A loop glutamate of the target, adenosylmethionine decarboxylase, lay at the centre of the modelled site, surrounded by basic and hydrophobic side chains of a nanobody binder. All structures and outcomes were computed: a prediction of the interface, rather than an experiment, settled each comparison.

Target sequence: MQGLHLIADLYQCECNPKFLLDRDVLESKCVQFCQDAGLTPLGAYFYQFTHDTGEQAGVTGTVVLAESHVAIHTWPETGAVTLDIYVCNFSRDNSDRARAVYDKLVAMLKPGQIQAQDIMRGELPLAAAA

Starting nanobody: EVQLVESGGGLVQPGGSLRLSCAASGFTGRIRKMAWYRQAPGKGRELVAGIYGGEHPYYADSVKGRFTISRDNAKNTLYLQMNSLRPEDTAVYYCAAVEPPSGSPFVYTRYWGQGTLVTVSS

The predicted pose of the binder on its target:
């Protein structure tokens, strides 16, 4: 059984800052992008950081999928976002769906630089024996 | 050296207007965010309005509809137009700027001006 784990660091995001600052806005977009891609959100938890001066300071959150998860964390002051998208390919290949979510998030966040990795998960080294 | 210099504070009657300016100099990198904060006597410093780049303003609820933030990126100058002023707007107003270092996603420096006093009283 295989899974695709997309891991990305986004730098210098030039999006509308509401997508980095506001918990409810970011959660709504993450859930929407998963649904639109044909993944199955089961729940979500997003936390709102606040500065001592009273303004929003960023968001961390996770969308729980039947296929596994999306996780995201924002740093509005630097314009940085870390994200990961993991899908398990147990019953069907979800890799294109995961990439669609990734593409939507990147388009929304408008990073100036990206460091990203694709990691295959859950592979058994049995091909030579079989 | 980094400097933020506020101007435009003063005494004004309730319902009046003031325009604050903040001139920024000495930054070696991009200024990602500029903002106005205020501190009334006996209170902590609180956000009034901020702007990311020159295009994305946001406001504290207490000033929405009355205050307008803007930034002239060519002059590195931040403005706050304050209309319909109330006695509760009395405070020292501070300009702040955020400069993230290149190549670091989690570190930034916030710089403060010296402040300009706004007094709203009869």
């Amino acid at each position: 059984m295989q899974g695709l784990h997309l891991i990305a660091d986004l730098y210098q995001c030039e999006c509308n800052p509401k997508f980095l600052l506001d918990r409810d806005v970011l959660e709504s977009k993450c859930v929407q992008f998963c649904q639109d891609a044909g993944l199955t959100p089961l729940g979500a938890y997003f936390y709102q950081f606040t500065h001592d001066t009273g303004e929003q300071a960023g968001v961390t959150g996770t969308v729980v999928l039947a296929e596994s998860h999306v996780a995201i964390h924002t740093w509005p002051e630097t314009g940085a976002v870390t994200l990961d998208i993991y899908v398990c390919n147990f019953s069907r290949d979800n890799s294109d769906r995961a990439r669609a979510v990734y593409d939507k998030l990147v388009a929304m966040l408008k990073p100036g630089q990206i460091q990203a990795q694709d990691i295959m998960r859950g592979e058994l080294p049995l091909a030579a024996a079989a | 050296e980094v400097q933020l210099v506020e101007s435009g504070g003063g005494l004004v009657q309730p319902g009046g207007s003031l325009r604050l300016s903040c001139a920024a100099s000495g930054f070696t990198g991009r200024i990602r965010k500029m903002a106005w904060y205020r501190q009334a006597p006996g209170k902590g410093r609180e956000l009034v309005a901020g702007i990311y780049g020159g295009e994305h303003p946001y406001y504290a609820d207490s000033v929405k509809g009355r205050f307008t933030i803007s930034r002239d990126n060519a002059k590195n100058t931040l403005y706050l137009q304050m209309n319909s002023l109330r006695p509760e707007d009395t405070a020292v107003y501070y300009c702040a700027a955020v400069e993230p270092p290149s190549g670091s996603p989690f570190v930034y420096t916030r710089y403060w001006g010296q402040g300009t006093l706004v007094t709203v009283s009869s």

Residues were numbered sequentially along each chain, without an antibody numbering scheme. The central glutamate, target E77, initially formed salt bridges with binder K33 and R110. Each variant was compared with the baseline, the best design up to that point.

## Round 1

Y52→H/P105→A strongly underperformed the starting design in silico. Binder Y52, in CDR2, had rested against target P17 and P76, while P105, in CDR3, met target Y11 and made a backbone hydrogen bond to T78. The variant could not be placed reliably. Both mutations reduced nonpolar surface, but their effects were not separable.

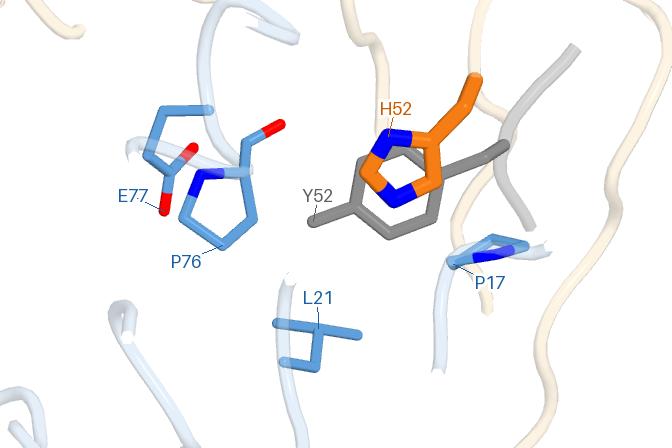
Y52→H near target P17, L21 and P76, with the old side chain in gray, the new one in orange and target residues in blue. The close-ups each come from a single predicted structure, whose polar contacts are dashed; the text counts only contacts that most of the models share.

## Round 2

P100→Q/P105→L left predicted stability about unchanged and was not kept. In CDR3, Q100 preserved the contact with target T78 and added a hydrogen bond to its backbone. Binder L105 retained the Y11 and T78 interactions and also reached target D9 and A80. Elsewhere, binder R32 exchanged a hydrogen bond to the target P76 backbone for a salt bridge with E14. The added contacts brought no net benefit.

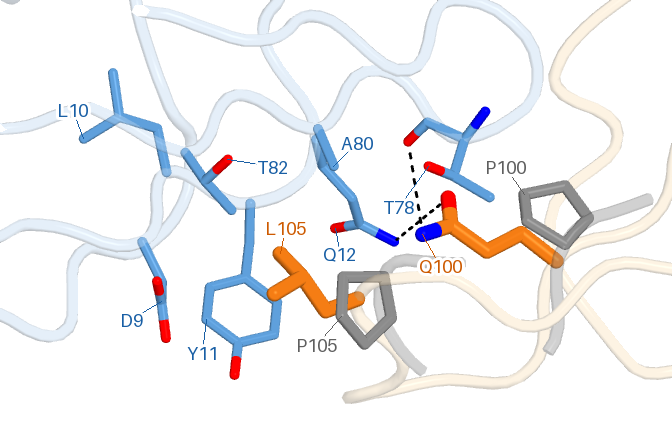
P100→Q/P105→L beside target D9, Y11, T78 and A80.

## Round 3

R30→S/Y58→R outperformed the baseline in silico, and both mutations were carried forward. In CDR1, R30 had only grazed target E14, and S30 had no lasting partner. In CDR2, Y58 had made no consistent contact, whereas R58 lay against target P17 and L21, plausibly through the nonpolar stem of its side chain. That packing may explain the gain, although neither mutation was tested alone.

Binder R32 also gained a salt bridge with target E14, and binder P101 replaced P100 against target T78. Framework L47 lost its backbone hydrogen bond with target T53.

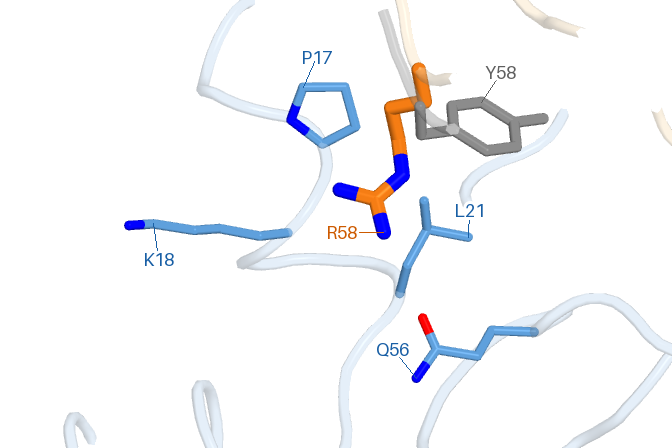
Y58→R with target P17, K18, L21 and Q56.

## Round 4

V98→D/F106→L was predicted to destabilize the complex severely, and no dependable binding mode emerged. In CDR3, V98 had touched target E77, so aspartate probably brought like charges together. Binder F106 had packed against target W75, A80 and T82, with a backbone hydrogen bond to W75. Either repulsion or loss of the ring could have been responsible.

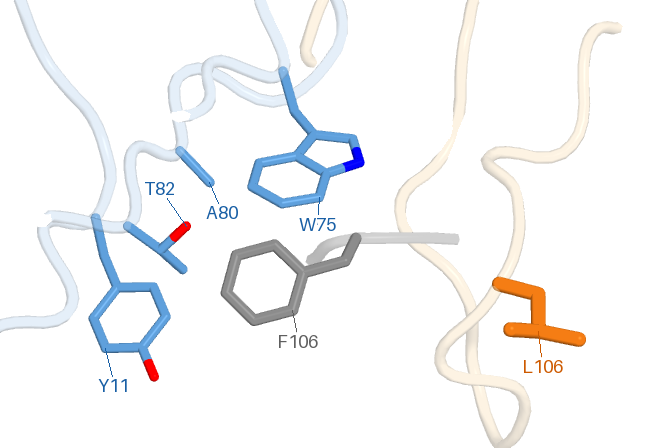
F106→L laid onto the baseline pose, near target W75, A80 and T82.

## Round 5

The single mutation Y52→F underperformed by a wide margin in silico. Binder Y52 had contacted target P17, L21 and P76, and although phenylalanine kept the ring, the variant found no convincing orientation. The hydroxyl therefore appeared to matter, but the contacts showed no hydrogen bond that would explain why.

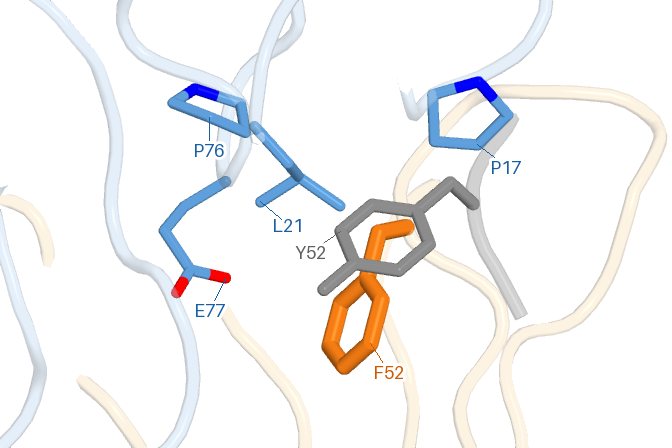
Y52→F superimposed on the baseline pose, with target P17, L21, P76 and E77.

## Round 6

A large predicted destabilization followed P105→V. The binder's proline had fitted against target Y11 and A80 while its backbone bonded to T78; with valine, the interface could not be modelled with confidence. Valine is similarly small and nonpolar, so the loss may reflect its branching close to the backbone or the removal of proline's restraint on the loop.

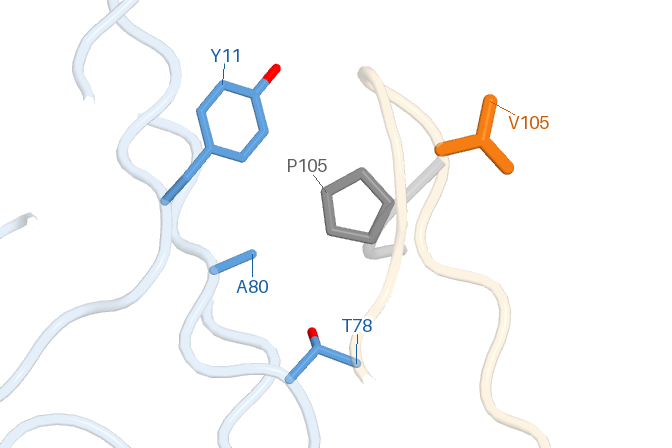
P105→V overlaid on the baseline pose beside target Y11, T78 and A80.

## Round 7

Y52→W underperformed the baseline in silico. Binder W52 still met target P17 and P76 but no longer touched L21, and binder R32 lost its packing against target E77. The bulkier indole apparently fitted this nonpolar patch less well than tyrosine, though it still supported a defined complex.

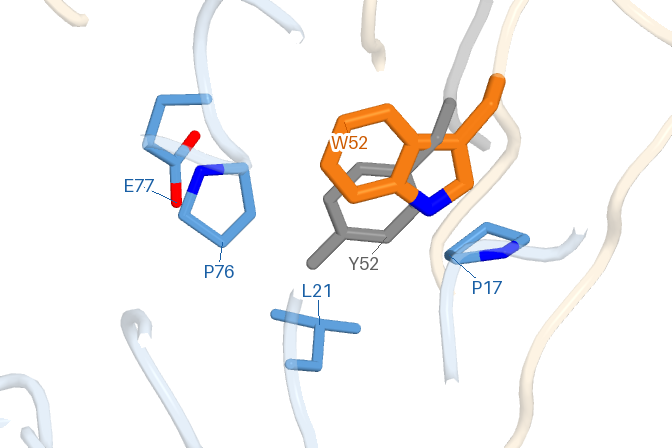
Y52→W among target P17, L21, P76 and E77.

## Round 8

On its own, F106→L was predicted to destabilize the complex greatly. No reliable arrangement replaced the packing of binder F106 on target W75, A80 and T82. Leucine preserved hydrophobicity, suggesting that this surface favored the size and flat face of an aromatic ring. This mutation could account for the loss in round 4 by itself, leaving the effect of V98→D unknown.

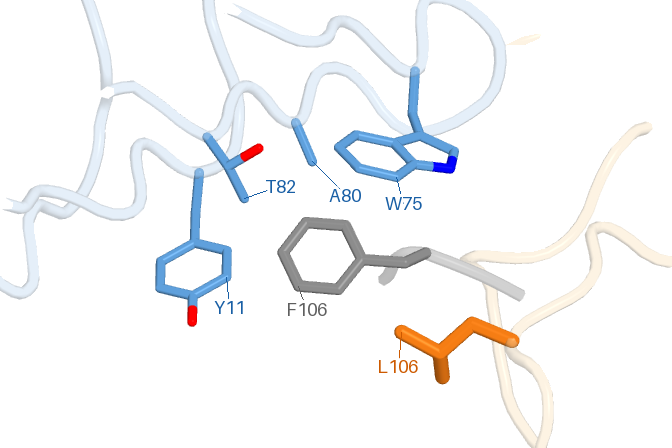
F106→L placed on the baseline pose, with target Y11, W75, A80 and T82.

## Round 9

K33→T/F106→H fell far below the baseline in silico, leaving the binder's position uncertain. Threonine removed the CDR1 charge that had paired with target E77. Histidine kept a ring at binder position 106, but a smaller, more polar one that probably suited target W75 and A80 less well. Neither mutation could be assigned the loss alone.

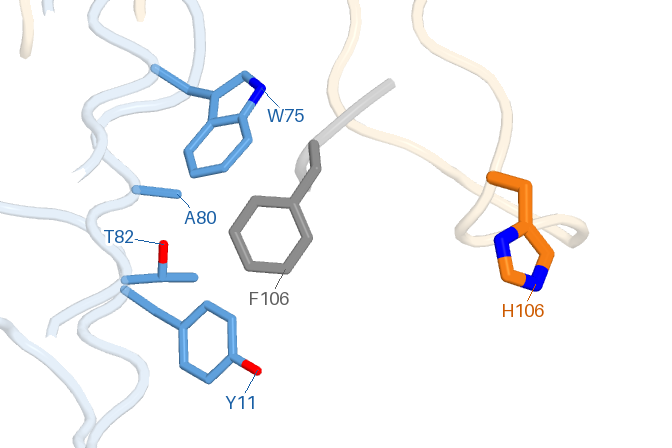
F106→H laid over the baseline pose near target W75, A80 and T82.

## Round 10

With P105→S, the design underperformed heavily in silico and yielded no trustworthy complex. Serine offered little nonpolar surface for target Y11 and A80, and its flexibility may have weakened the backbone bond to target T78. Of the replacements for binder P105, only leucine had been tolerated, alongside P100→Q on an earlier baseline. Its longer reach perhaps compensated for the missing ring.

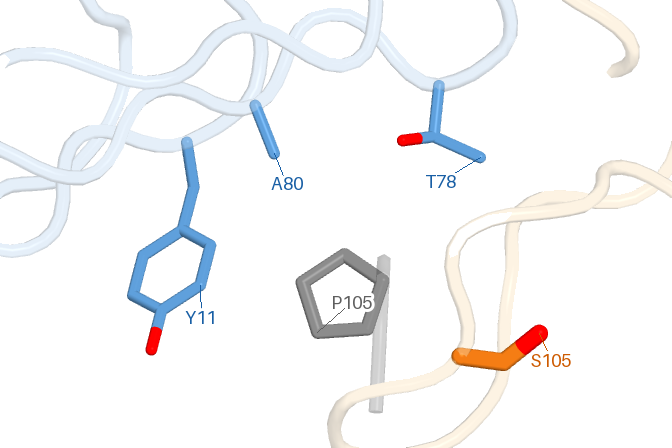
P105→S superimposed on the baseline pose, with target Y11, T78 and A80.

## Round 11

Y52→F/R110→H was predicted to be strongly destabilizing. In CDR3, R110 had formed salt bridges with target E55 and E77, and had both packed against and hydrogen-bonded to target H51. The variant's contacts could not be determined. Because Y52→F had already caused a large loss alone, this pair revealed little about the arginine.

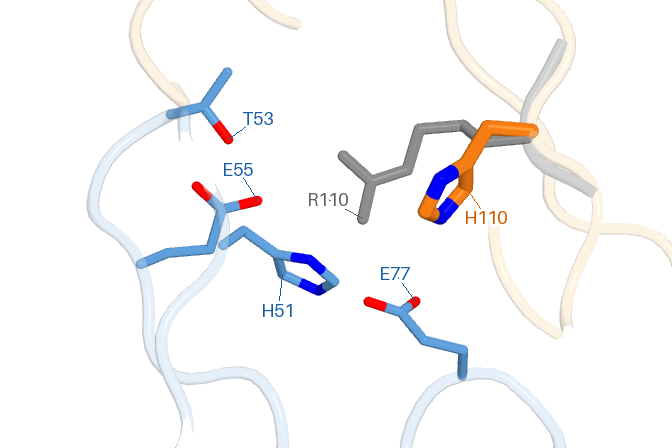
R110→H overlaid on the baseline pose near target H51, T53, E55 and E77.

## Round 12

R32→Y was predicted to stabilize the complex, and the variant became the baseline. In CDR1, R32 had paired with target E14 and leaned on E77 and T78. Tyrosine gave up the salt bridge, kept a hydrogen bond to the target C13 backbone, and packed against target Q12, T78 and G79. A rigid ring probably fitted these loops better than a flexible, charged chain. The gain came even though binder E55 now lay near the like-charged target E14 and binder P101 lost contact with target T78.

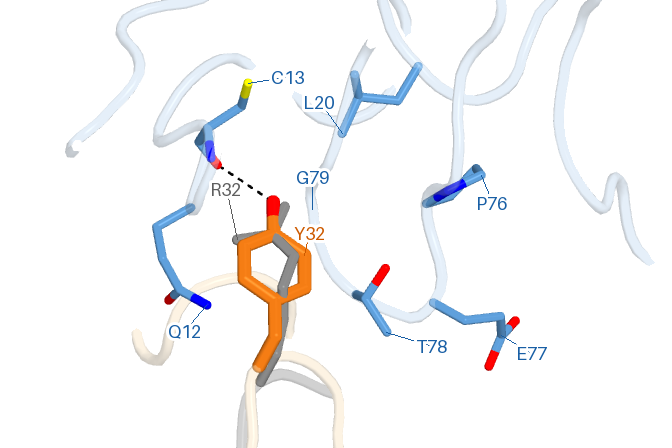
R32→Y with target Q12, C13, T78 and G79.

## Round 13

Y32→R/H56→Y substantially underperformed the new baseline in silico. Binder R32 recovered its salt bridge with target E14 but lacked tyrosine's contact with Q12. In CDR2, H56 had touched target P17 and hydrogen-bonded to the E14 backbone; Y56 lost that bond and spread across target P17, K18 and L21. Binder R58 lost contact with target P17, and new contacts from binder K33 and Y37 did not compensate.

The drop exceeded the gain in round 12, suggesting that H56→Y added to the cost of the reversal, perhaps through the lost bond or by crowding R58.

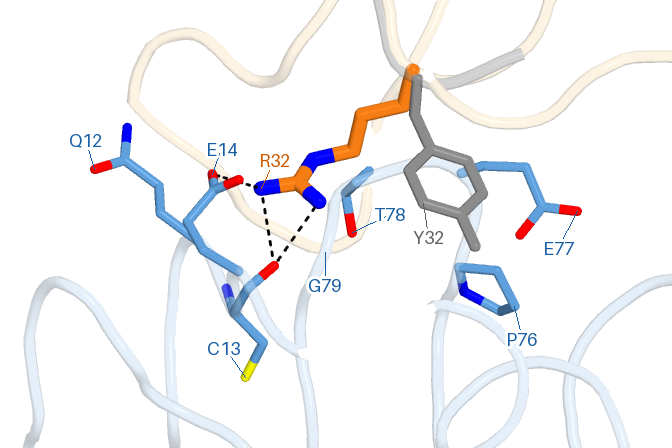
Y32→R near target Q12, C13, E14 and T78, with the old binder laid onto the new pose.

## Round 14

Severe destabilization was predicted for V98→K/F106→V, with no well-defined binding mode. Lysine might in principle have paired with target E77, but may have been too long for the space that binder V98 occupied. Valine at binder position 106 probably covered too little of target W75, A80 and T82, in line with the leucine result. The separate effects remained unresolved.

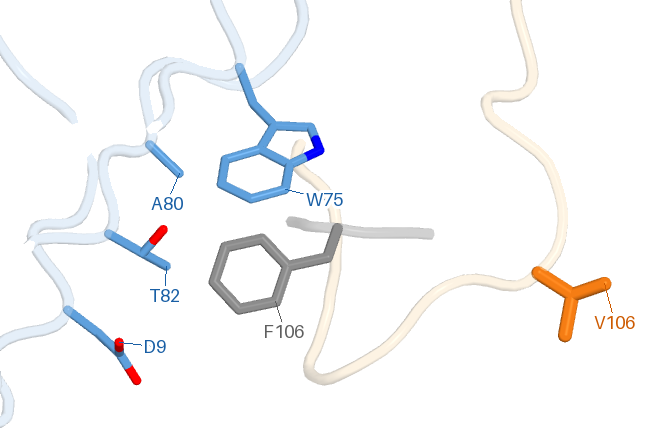
F106→V placed on the baseline pose beside target D9, W75, A80 and T82.

## Round 15

R110→H alone greatly underperformed in silico, and the binder could not be positioned with any certainty. Histidine is shorter than arginine and mostly uncharged at neutral pH. It was therefore unlikely to bridge target E55 and E77 while also engaging H51, as binder R110 had done.

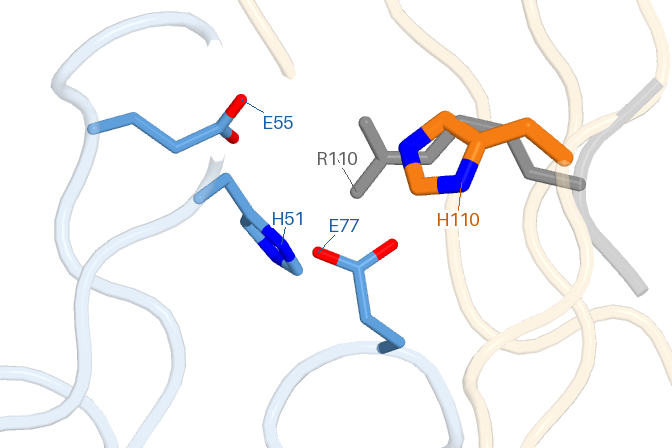
R110→H laid onto the baseline pose, with target H51, E55 and E77.

## Final design

The best design came from round 12 and carried R30→S/R32→Y/Y58→R. It far outperformed the starting nanobody in silico, and its interface was predicted with confidence.

Final nanobody: EVQLVESGGGLVQPGGSLRLSCAASGFTGSIYKMAWYRQAPGKGRELVAGIYGGEHPRYADSVKGRFTISRDNAKNTLYLQMNSLRPEDTAVYYCAAVEPPSGSPFVYTRYWGQGTLVTVSS

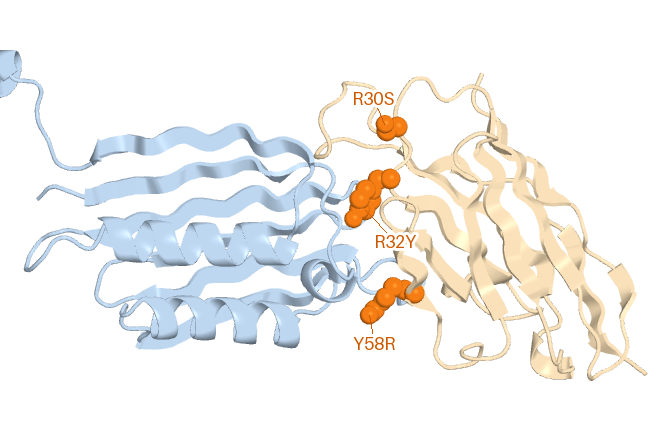
The whole final complex, with the target in pale blue, the binder in pale orange and side chains that differ from the start as orange spheres.

## What the predictions favored

At the target's acidic E55 and E77, the predictions favored long, positively charged side chains. Binder R110 was supported by a single mutation, and K33 mainly by its salt bridges. Binder V98 and Y108 packed against target E77, and framework Y37 and L47 against target E55, though none was tested individually.

Elsewhere, shape appeared decisive. The preferred binder placed phenylalanine at position 106 against target W75, proline at 105 against target Y11 and A80, and tyrosine at 32 against target Q12, T78 and G79. The target patch of P17, L21 and P76 favored tyrosine at binder position 52. It was flanked by binder H56 and R58, for which the evidence came only from paired mutations.

The predictions argued against aliphatic replacements for binder F106, valine or serine for P105, histidine for R110, and even phenylalanine or tryptophan for Y52. Neither chemical similarity nor additional contacts ensured a more stable modelled complex.